Designing a minibinder against a MerR family regulator

A tryptophan on one of the target's helices lies amid a patch of tyrosines, leucines and acidic side chains. This patch is the binding site on a MerR HTH family regulatory protein from Rhodospirillaceae.

Target sequence: MTAKPSYPAIVVSAVTGIPRNTLNSWIHRGCIPGTSETVAGRARTFSFADIVSLACIAELVNCGVSIRVAAEIFSRQDLRSWIDVHQEYEEAGLPEEPFYVSIIKARDTEGRDYVDFALMYNAAELQAEVAARRLAVILDVSAIRRETAEKLRGA

Starting binder, 65 residues in three helices and their loops: PSYIQIIIDFLKNLLENGDFSDEQREFYEKALEEAEEIFDAGNDDEAIHRALLDRVWAFGRANSQ

Predicted starting complex, target first:
Amino acid sequence: MTAKPSYPAIVVSAVTGIPRNTLNSWIHRGCIPGTSETVAGRARTFSFADIVSLACIAELVNCGVSIRVAAEIFSRQDLRSWIDVHQEYEEAGLPEEPFYVSIIKARDTEGRDYVDFALMYNAAELQAEVAARRLAVILDVSAIRRETAEKLRGA
Amino acid sequence: PSYIQIIIDFLKNLLENGDFSDEQREFYEKALEEAEEIFDAGNDDEAIHRALLDRVWAFGRANSQ
């Protein structure tokens, strides 16, 4: 519903910690879905959800998750929409539960390993996931969203 | 605001901003109808709200190729 602000790549780099050359490389290789469309000759701009997604991708890459897998997860429109709605609710002072994403190794019906992810809607589900897994990469997406919003306001 | 209201707002935002096939759009539209029915009935059962959201995420995961 609300008009969405847009941000230049220099701001994105500063907020996410992604070096400018790395950000540009990911964009040029098509590894970053969900960025604003551009017309030739216009500077690329990023939405708030783009920046949060990129911050999450950066965390995953730093933990050894491939850029392809990380981008596939955080390119999803449903995650981006969930990020935007949670931000709107927080700005309105409305209560919300934090949410998390875990990256796990899973096995298909033919016994082959693949990388999968799970969404956890609250702290209780996070605790259950931690109890159930020997190894997972877990992102507190709500914390990253809040940190991103704060950096954008404070800059 | 109830958890079901955030789910409604999420589905509305998703439908407004997503680039979906007709089949995907139909699924999300039916999910929004269900969420609105839950809201209109005053149903505060968090397990029902979470089950709806889980189905939406599972659909998105299966259809995000």
């Amino acid at each position: 519903m609300t008009a969405k602000p847009s941000y230049p790549a220099i701001v994105v780099s500063a907020v996410t910690g992604i070096p400018r050359n790395t950000l540009n490389s990911w964009i040029h290789r098509g590894c970053i879905p969900g960025t604003s469309e551009t017309v030739a000759g216009r500077a690329r701009t990023f939405s708030f959800a783009d920046i949060v997604s990129l911050a999450c991708i950066a965390e995953l890459v730093n933990c050894g998750v491939s850029i392809r897998v990380a981008a596939e997860i955080f390119s999803r429109q449903d995650l981006r929409s969930w990020i935007d709605v949670h931000q709107e609710y927080e700005e309105a002072g409305l209560p919300e539960e934090p949410f998390y994403v875990s990256i796990i190794k899973a096995r298909d019906t033919e016994g082959r390993d693949y990388v999968d992810f799970a969404l956890m809607y609250n702290a209780a589900e996070l605790q259950a996931e931690v109890a159930a897994r020997r190894l997972a990469v877990i992102l507190d997406v709500s914390a990253i969203r809040r940190e991103t919003a704060e950096k954008l306001r404070g800059a | 605001p109830s958890y079901i209201q955030i789910i409604i707002d999420f589905l509305k935002n998703l439908l407004e901003n997503g680039d979906f096939s007709d089949e995907q759009r139909e699924f999300y539209e039916k999910a929004l109808e269900e969420a609105e029915e839950i809201f209109d009935a005053g149903n505060d059962d968090e397990a029902i709200h979470r089950a709806l959201l889980d189905r939406v995420w599972a659909f998105g995961r299966a259809n995000s190729q």

Every structure and binding outcome here is predicted, and none is measured.

At the start, binder helix 1 lays I6, D9, F10, N13 and L14 along the target stretch from Q77 to Y89, which includes that tryptophan, W82. Binder helix 3 sets L53 and W57 by target Y121. Each round makes replacements in the template, meaning the best binder so far, and "position" always refers to the binder.

Problem 1. What follows from Y to F at position 3, F to L at position 10 and L to T at position 53?

Solution. Computed binding goes down sharply, and the binder has no reliable placement. F10 and L53 both rest on target W82 in the template, so shrinking them may leave its ring poorly covered. The starting design stays.

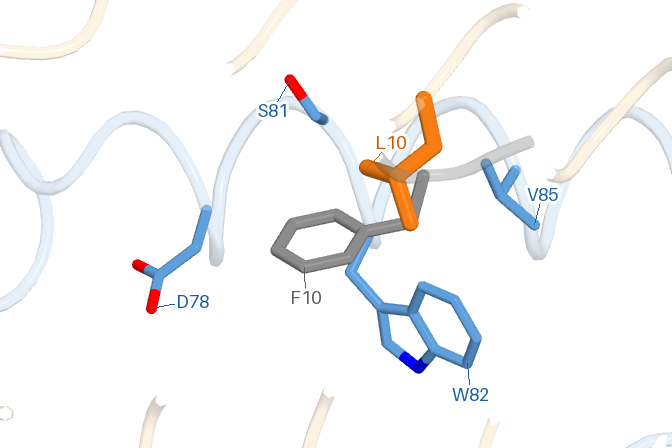
F to L at position 10 by target D78, S81, W82 and V85, with the old side chain gray, the new orange and the target blue. Dashes in these pictures mark polar contacts in a single prediction; the text follows the consensus of the predictions, so the two can differ.

Problem 2. How does the binder fare with I to V at position 6, G to L at loop position 18 and W to Y at position 57?

Solution. It is far less likely to bind, by the model, which cannot settle on a complex. I6 lies against target W82 and Y89, and W57 against target D78, L79 and L119. Smaller side chains may fall short, though losing the flexible glycine could also matter.

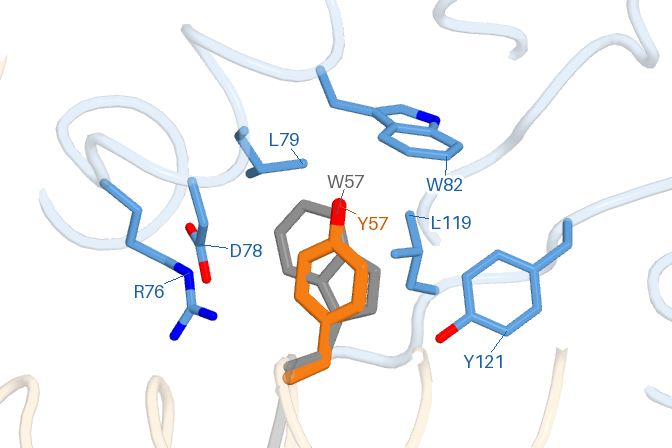
W to Y at position 57, overlaid on the template's pose, with target R76, D78, L79 and Y121.

Problem 3. What about F to E at position 10, L to K at position 14 and R to H at position 50?

Solution. Computed binding falls steeply, leaving no dependable pose. F10 and L14 cover target D78 and S81, while R50 only grazes target E125. Burying charges in place of the hydrophobic pair is probably costly, especially glutamate beside an aspartate.

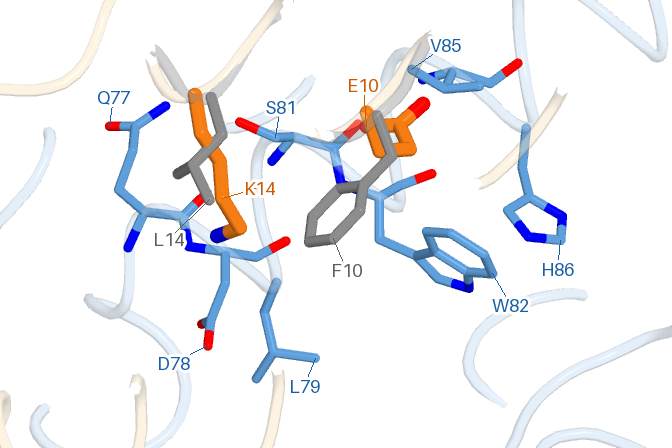
F to E at position 10 and L to K at position 14, overlaid near target Q77, D78, S81 and W82.

Problem 4. This round combines Y to L at position 3, I to P at position 6 and W to M at position 57. What happens?

Solution. Computed binding goes far down, with no trustworthy complex. Proline lacks the backbone hydrogen a helix needs and may distort helix 1 where I6 meets target W82 and Y89. The three effects cannot be separated here.

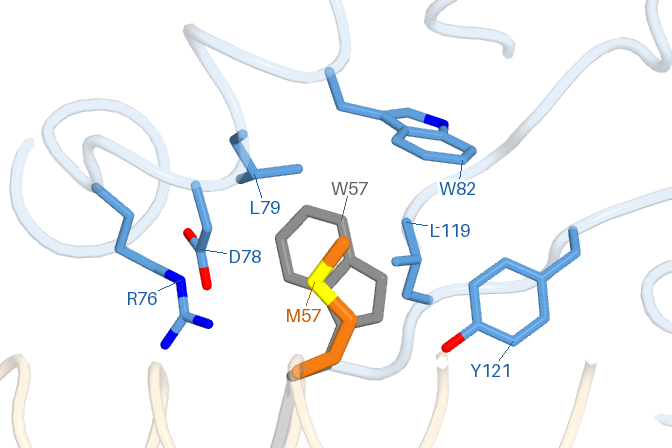
W to M at position 57, overlaid among target D78, L79, W82 and Y121.

Problem 5. What comes of Y to L at position 3, D to E at position 9 and D to L at position 54?

Solution. The model finds binding much less likely and the placement uncertain. D9 hydrogen bonds to target Y89, and a longer glutamate may spoil that geometry. Y3 and D54 merely brush target Y121, but their replacements could contribute too.

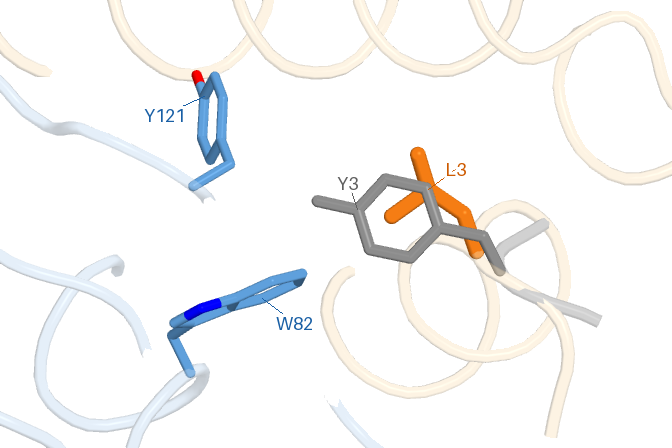
Y to L at position 3, overlaid beside target W82 and Y121.

Problem 6. What does L to F at position 14, in helix 1, do alone?

Solution. Computed binding drops heavily, and no clear pose emerges. L14 fits against target Q77, D78 and S81. Phenylalanine is also hydrophobic, so the likely trouble is its larger, rigid ring.

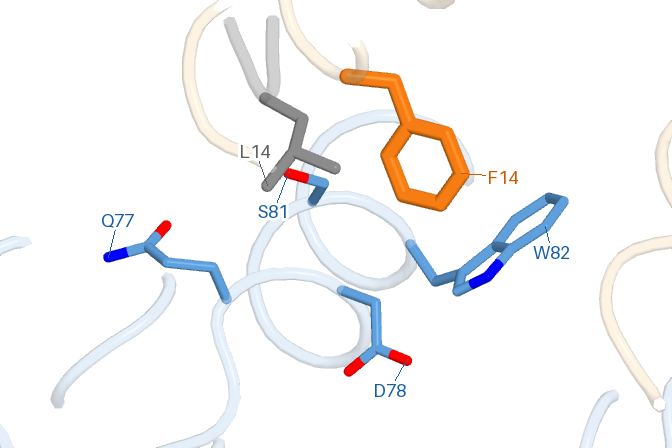
L to F at position 14 with target Q77, D78, S81 and W82.

Problem 7. And D to N at position 9, on the same helix?

Solution. Binding becomes far less likely, by the model, with no settled placement. D9 touches target V85 and hydrogen bonds to target Y89. Asparagine keeps the size but loses the charge, suggesting that a short carboxylate suits the tyrosine hydroxyl better.

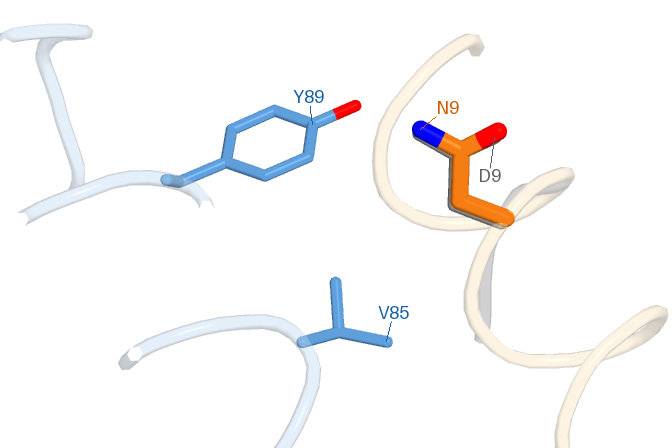
D to N at position 9, overlaid next to target V85 and Y89.

Problem 8. How does Y to L at position 3 fare by itself?

Solution. Computed binding goes down sharply, and the pose becomes uncertain. The faint contact of Y3 with target Y121 does not explain this. Rounds 4 and 5 include the same replacement, so they say little about their other changes.

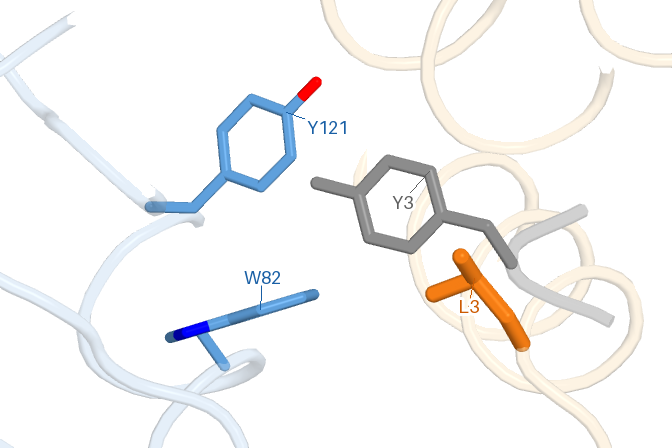
Y to L at position 3 near target W82 and Y121.

Problem 9. What is the effect of I to R at position 6, in helix 1?

Solution. Computed binding goes up, and this design becomes the template. Arginine keeps isoleucine's contacts with target W82 and Y89, then adds a hydrogen bond to target H86 and a salt bridge with target E97. Its hydrocarbon stem apparently serves the aromatic rings while its charged tip reaches polar partners beyond. Binder D19 also gains a backbone hydrogen bond to target Q77.

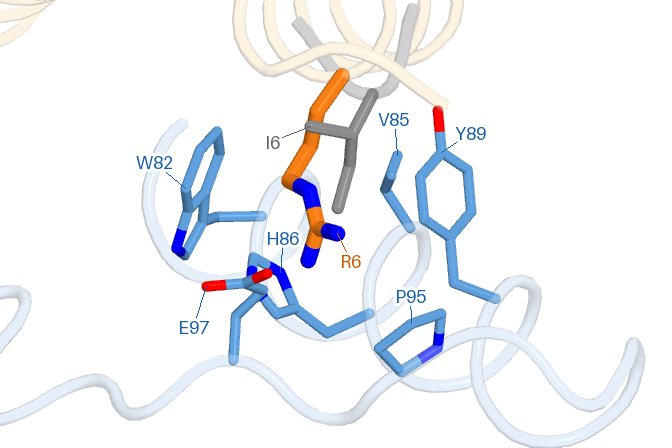
I to R at position 6 with target W82, H86, Y89 and E97.

Problem 10. With R6 in place, what follows from F to L at position 20, W to Y at position 57 and Q to A at position 65?

Solution. The design is much less likely to bind, by the model. Y57 hydrogen bonds to target W82 and Y121 but loses tryptophan's contact with target L79 and its backbone hydrogen bond to target R76. L20 scarcely reaches target Q77, which F20 covers, and position 65 has no lasting contact either way. Thinner packing is a plausible cause.

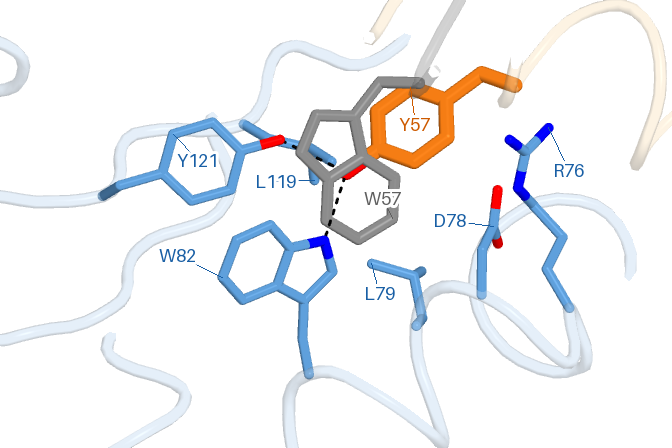
W to Y at position 57 among target R76, L79, W82 and Y121.

Problem 11. What does L to K at position 53, in helix 3, do?

Solution. Computed binding plunges, with no credible placement. L53 nestles against target W82 and Y121, where lysine's charge would probably be shielded from water without an acidic partner.

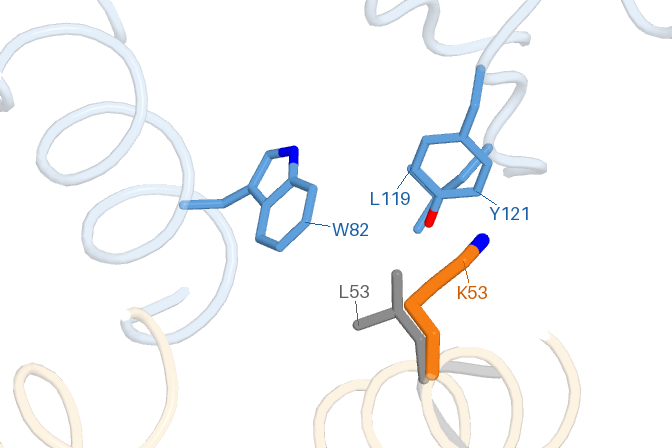
L to K at position 53, overlaid by target W82, L119 and Y121.

Problem 12. How does W to F at position 57 compare with the template?

Solution. By the model, it is far less likely to bind. F57 touches target W82 and Y121 but gives up target R76, D78, L79 and L119. Binder N13 also loses target V85, and binder R61 its salt bridge with target D116. The phenyl ring seems unable to span this pocket.

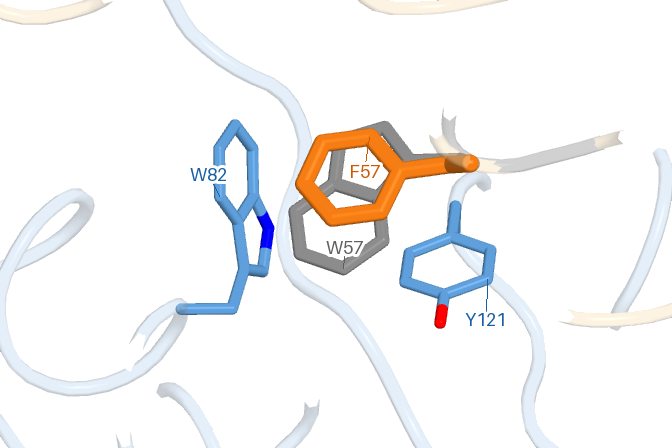
W to F at position 57 by target W82 and Y121, with the old binder laid onto the new pose.

Problem 13. And W to V at position 57?

Solution. Computed binding falls a long way, and the model cannot place the binder with confidence. Short, branched valine probably cannot reach across target D78, L79 and L119 as tryptophan does.

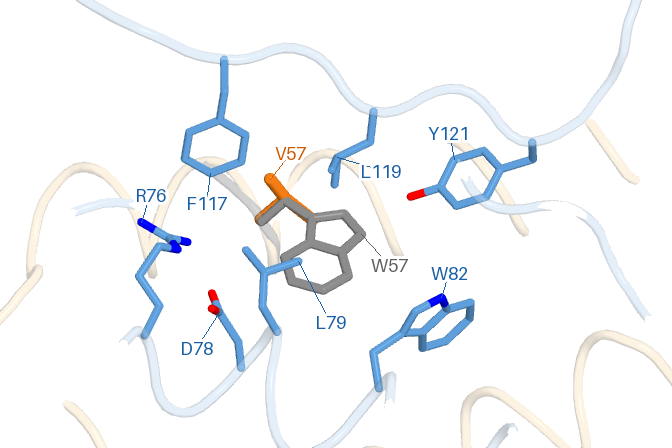
W to V at position 57, overlaid among target D78, L79, W82 and L119.

Problem 14. What results from R to Q at position 6, D to Q at position 9 and F to Y at position 10?

Solution. Computed binding goes down steeply, without a reliable complex. Q6 cannot form a salt bridge with target E97, Q9 alters the partner of target Y89, and Y10 adds a hydroxyl where F10 fits against target D78, S81 and W82. Any of these could be responsible.

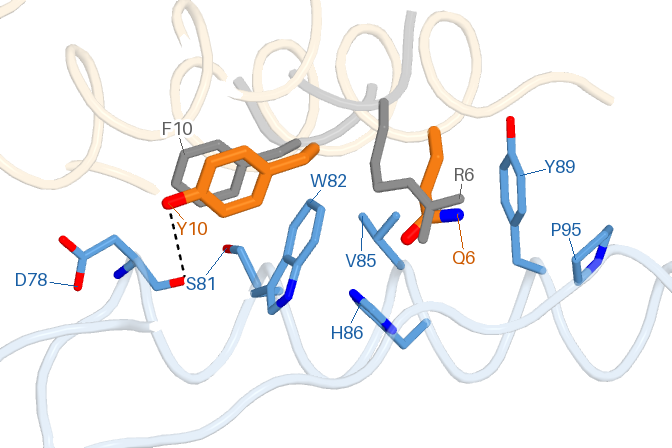
R to Q at position 6 and F to Y at position 10 with target D78, W82, H86 and Y89.

Problem 15. Helix 3 takes W to M at position 57, A to G at position 58 and F to Y at position 59. What happens?

Solution. Computed binding goes up sharply, and all three enter the template. M57 retains the backbone hydrogen bond to target R76 and the packing with target D78, L79, W82 and L119, and it leans on target Y121 instead of hydrogen bonding to it. Flexible methionine may mould itself to the pocket as tyrosine, phenylalanine and valine cannot. G58 and Y59 make no lasting target contact but could affect the helix, so the credit belongs to the set.

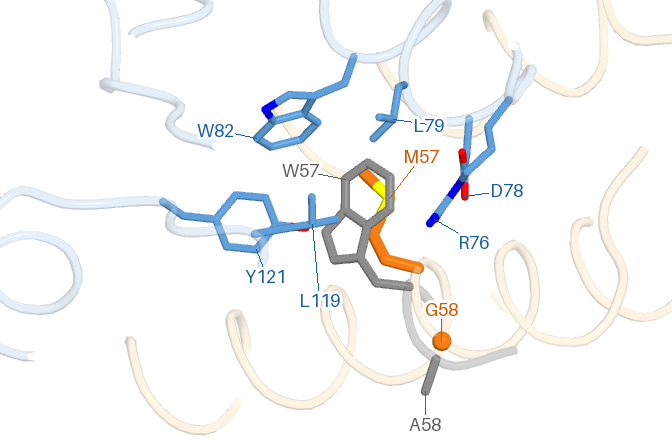
W to M at position 57 and A to G at position 58 with target R76, D78, W82, L119 and Y121.

Problem 16. What about L to N at position 14, L to F at position 53 and Q to N at position 65?

Solution. The model makes binding much less likely and offers no firm pose. Polar N14 may lose leucine's fit against target Q77, D78 and S81, while F53 may crowd target W82 and Y121. Q65 has no regular partner to lose.

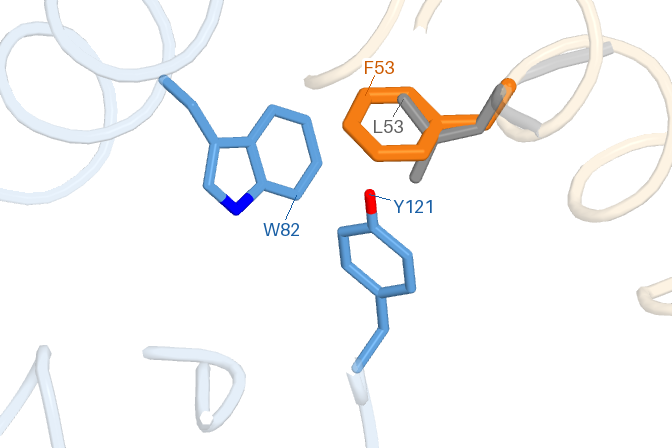
L to F at position 53, overlaid beside target W82 and Y121.

Problem 17. How do E to D at position 16, F to L at position 20 and R to Y at position 50 fare?

Solution. Computed binding drops far below the template's, and the placement is unclear. Tyrosine cannot keep the salt bridge between R50 and target E125, and L20 may again cover target Q77 poorly. E16 makes no consistent target contact.

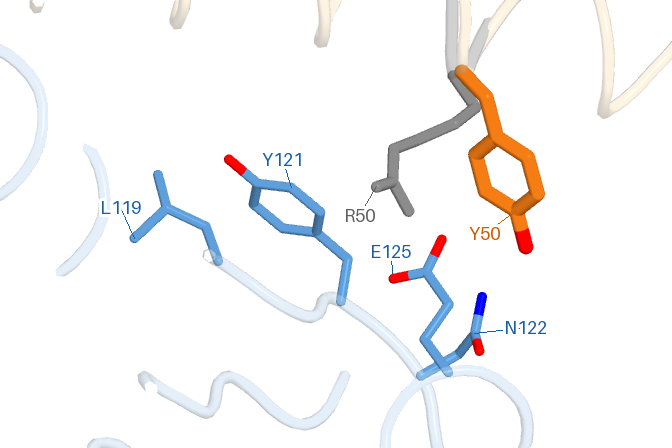
R to Y at position 50, overlaid near target Y121, N122 and E125.

Problem 18. What follows from F to A at position 39, R to K at position 50 and S to I at position 64?

Solution. The design is more likely to bind, by the model, and all three are kept. K50 preserves the salt bridge with target E125 but loses arginine's contact with target Y121. A39, in helix 2, has no stable target contact, and I64 just skims target Q77. Binder Y3 gains a hydrogen bond to target E125, binder R6 trades one to the backbone of target P95 for one to that of Y121, and binder D9 leaves target V85. No single replacement can be credited.

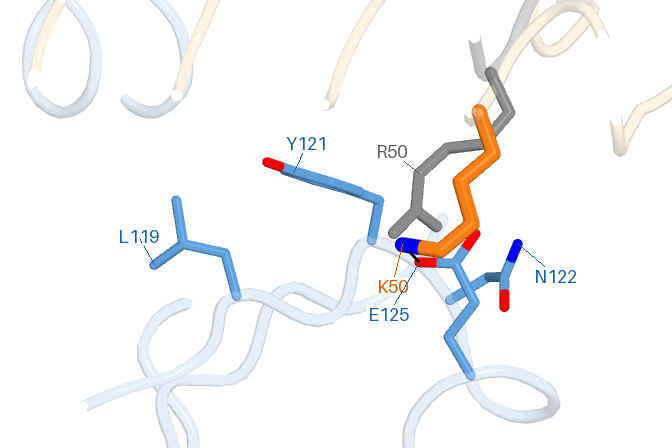
R to K at position 50 with target Y121, N122 and E125.

This last template is the best overall, with computed binding far above the start and a confidently predicted interface. It carries R6, A39, K50, M57, G58, Y59 and I64.

Final sequence: PSYIQRIIDFLKNLLENGDFSDEQREFYEKALEEAEEIADAGNDDEAIHKALLDRVMGYGRANIQ

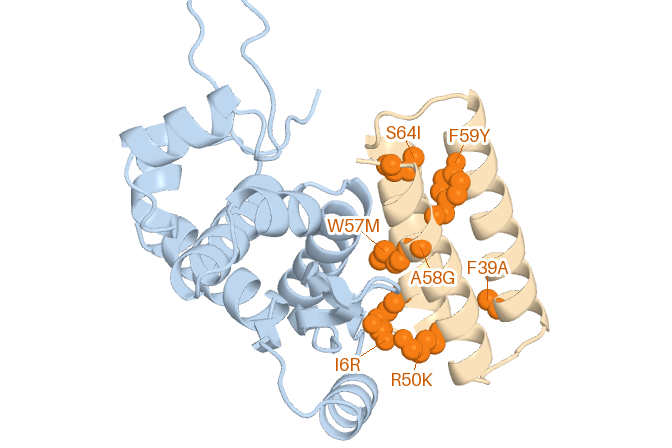
The final complex, with the target pale blue, the binder pale orange and side chains that differ from the start as orange spheres.

The predictions favor a closely fitted hydrophobic centre: binder F10 and L14 against target D78 and S81, L53 against target W82 and Y121, and a long nonpolar side chain at position 57, best seen as methionine accompanied by G58 and Y59. Around it they favor matched polar groups: arginine at position 6 toward target H86 and E97, aspartate at position 9 for target Y89, and a positive charge at position 50 for target E125. Binder Y3 is worth keeping, as probably is F20. They disfavor charge in the centre, phenylalanine at position 14, asparagine at position 9, leucine at position 3, and valine or a single aromatic ring at position 57.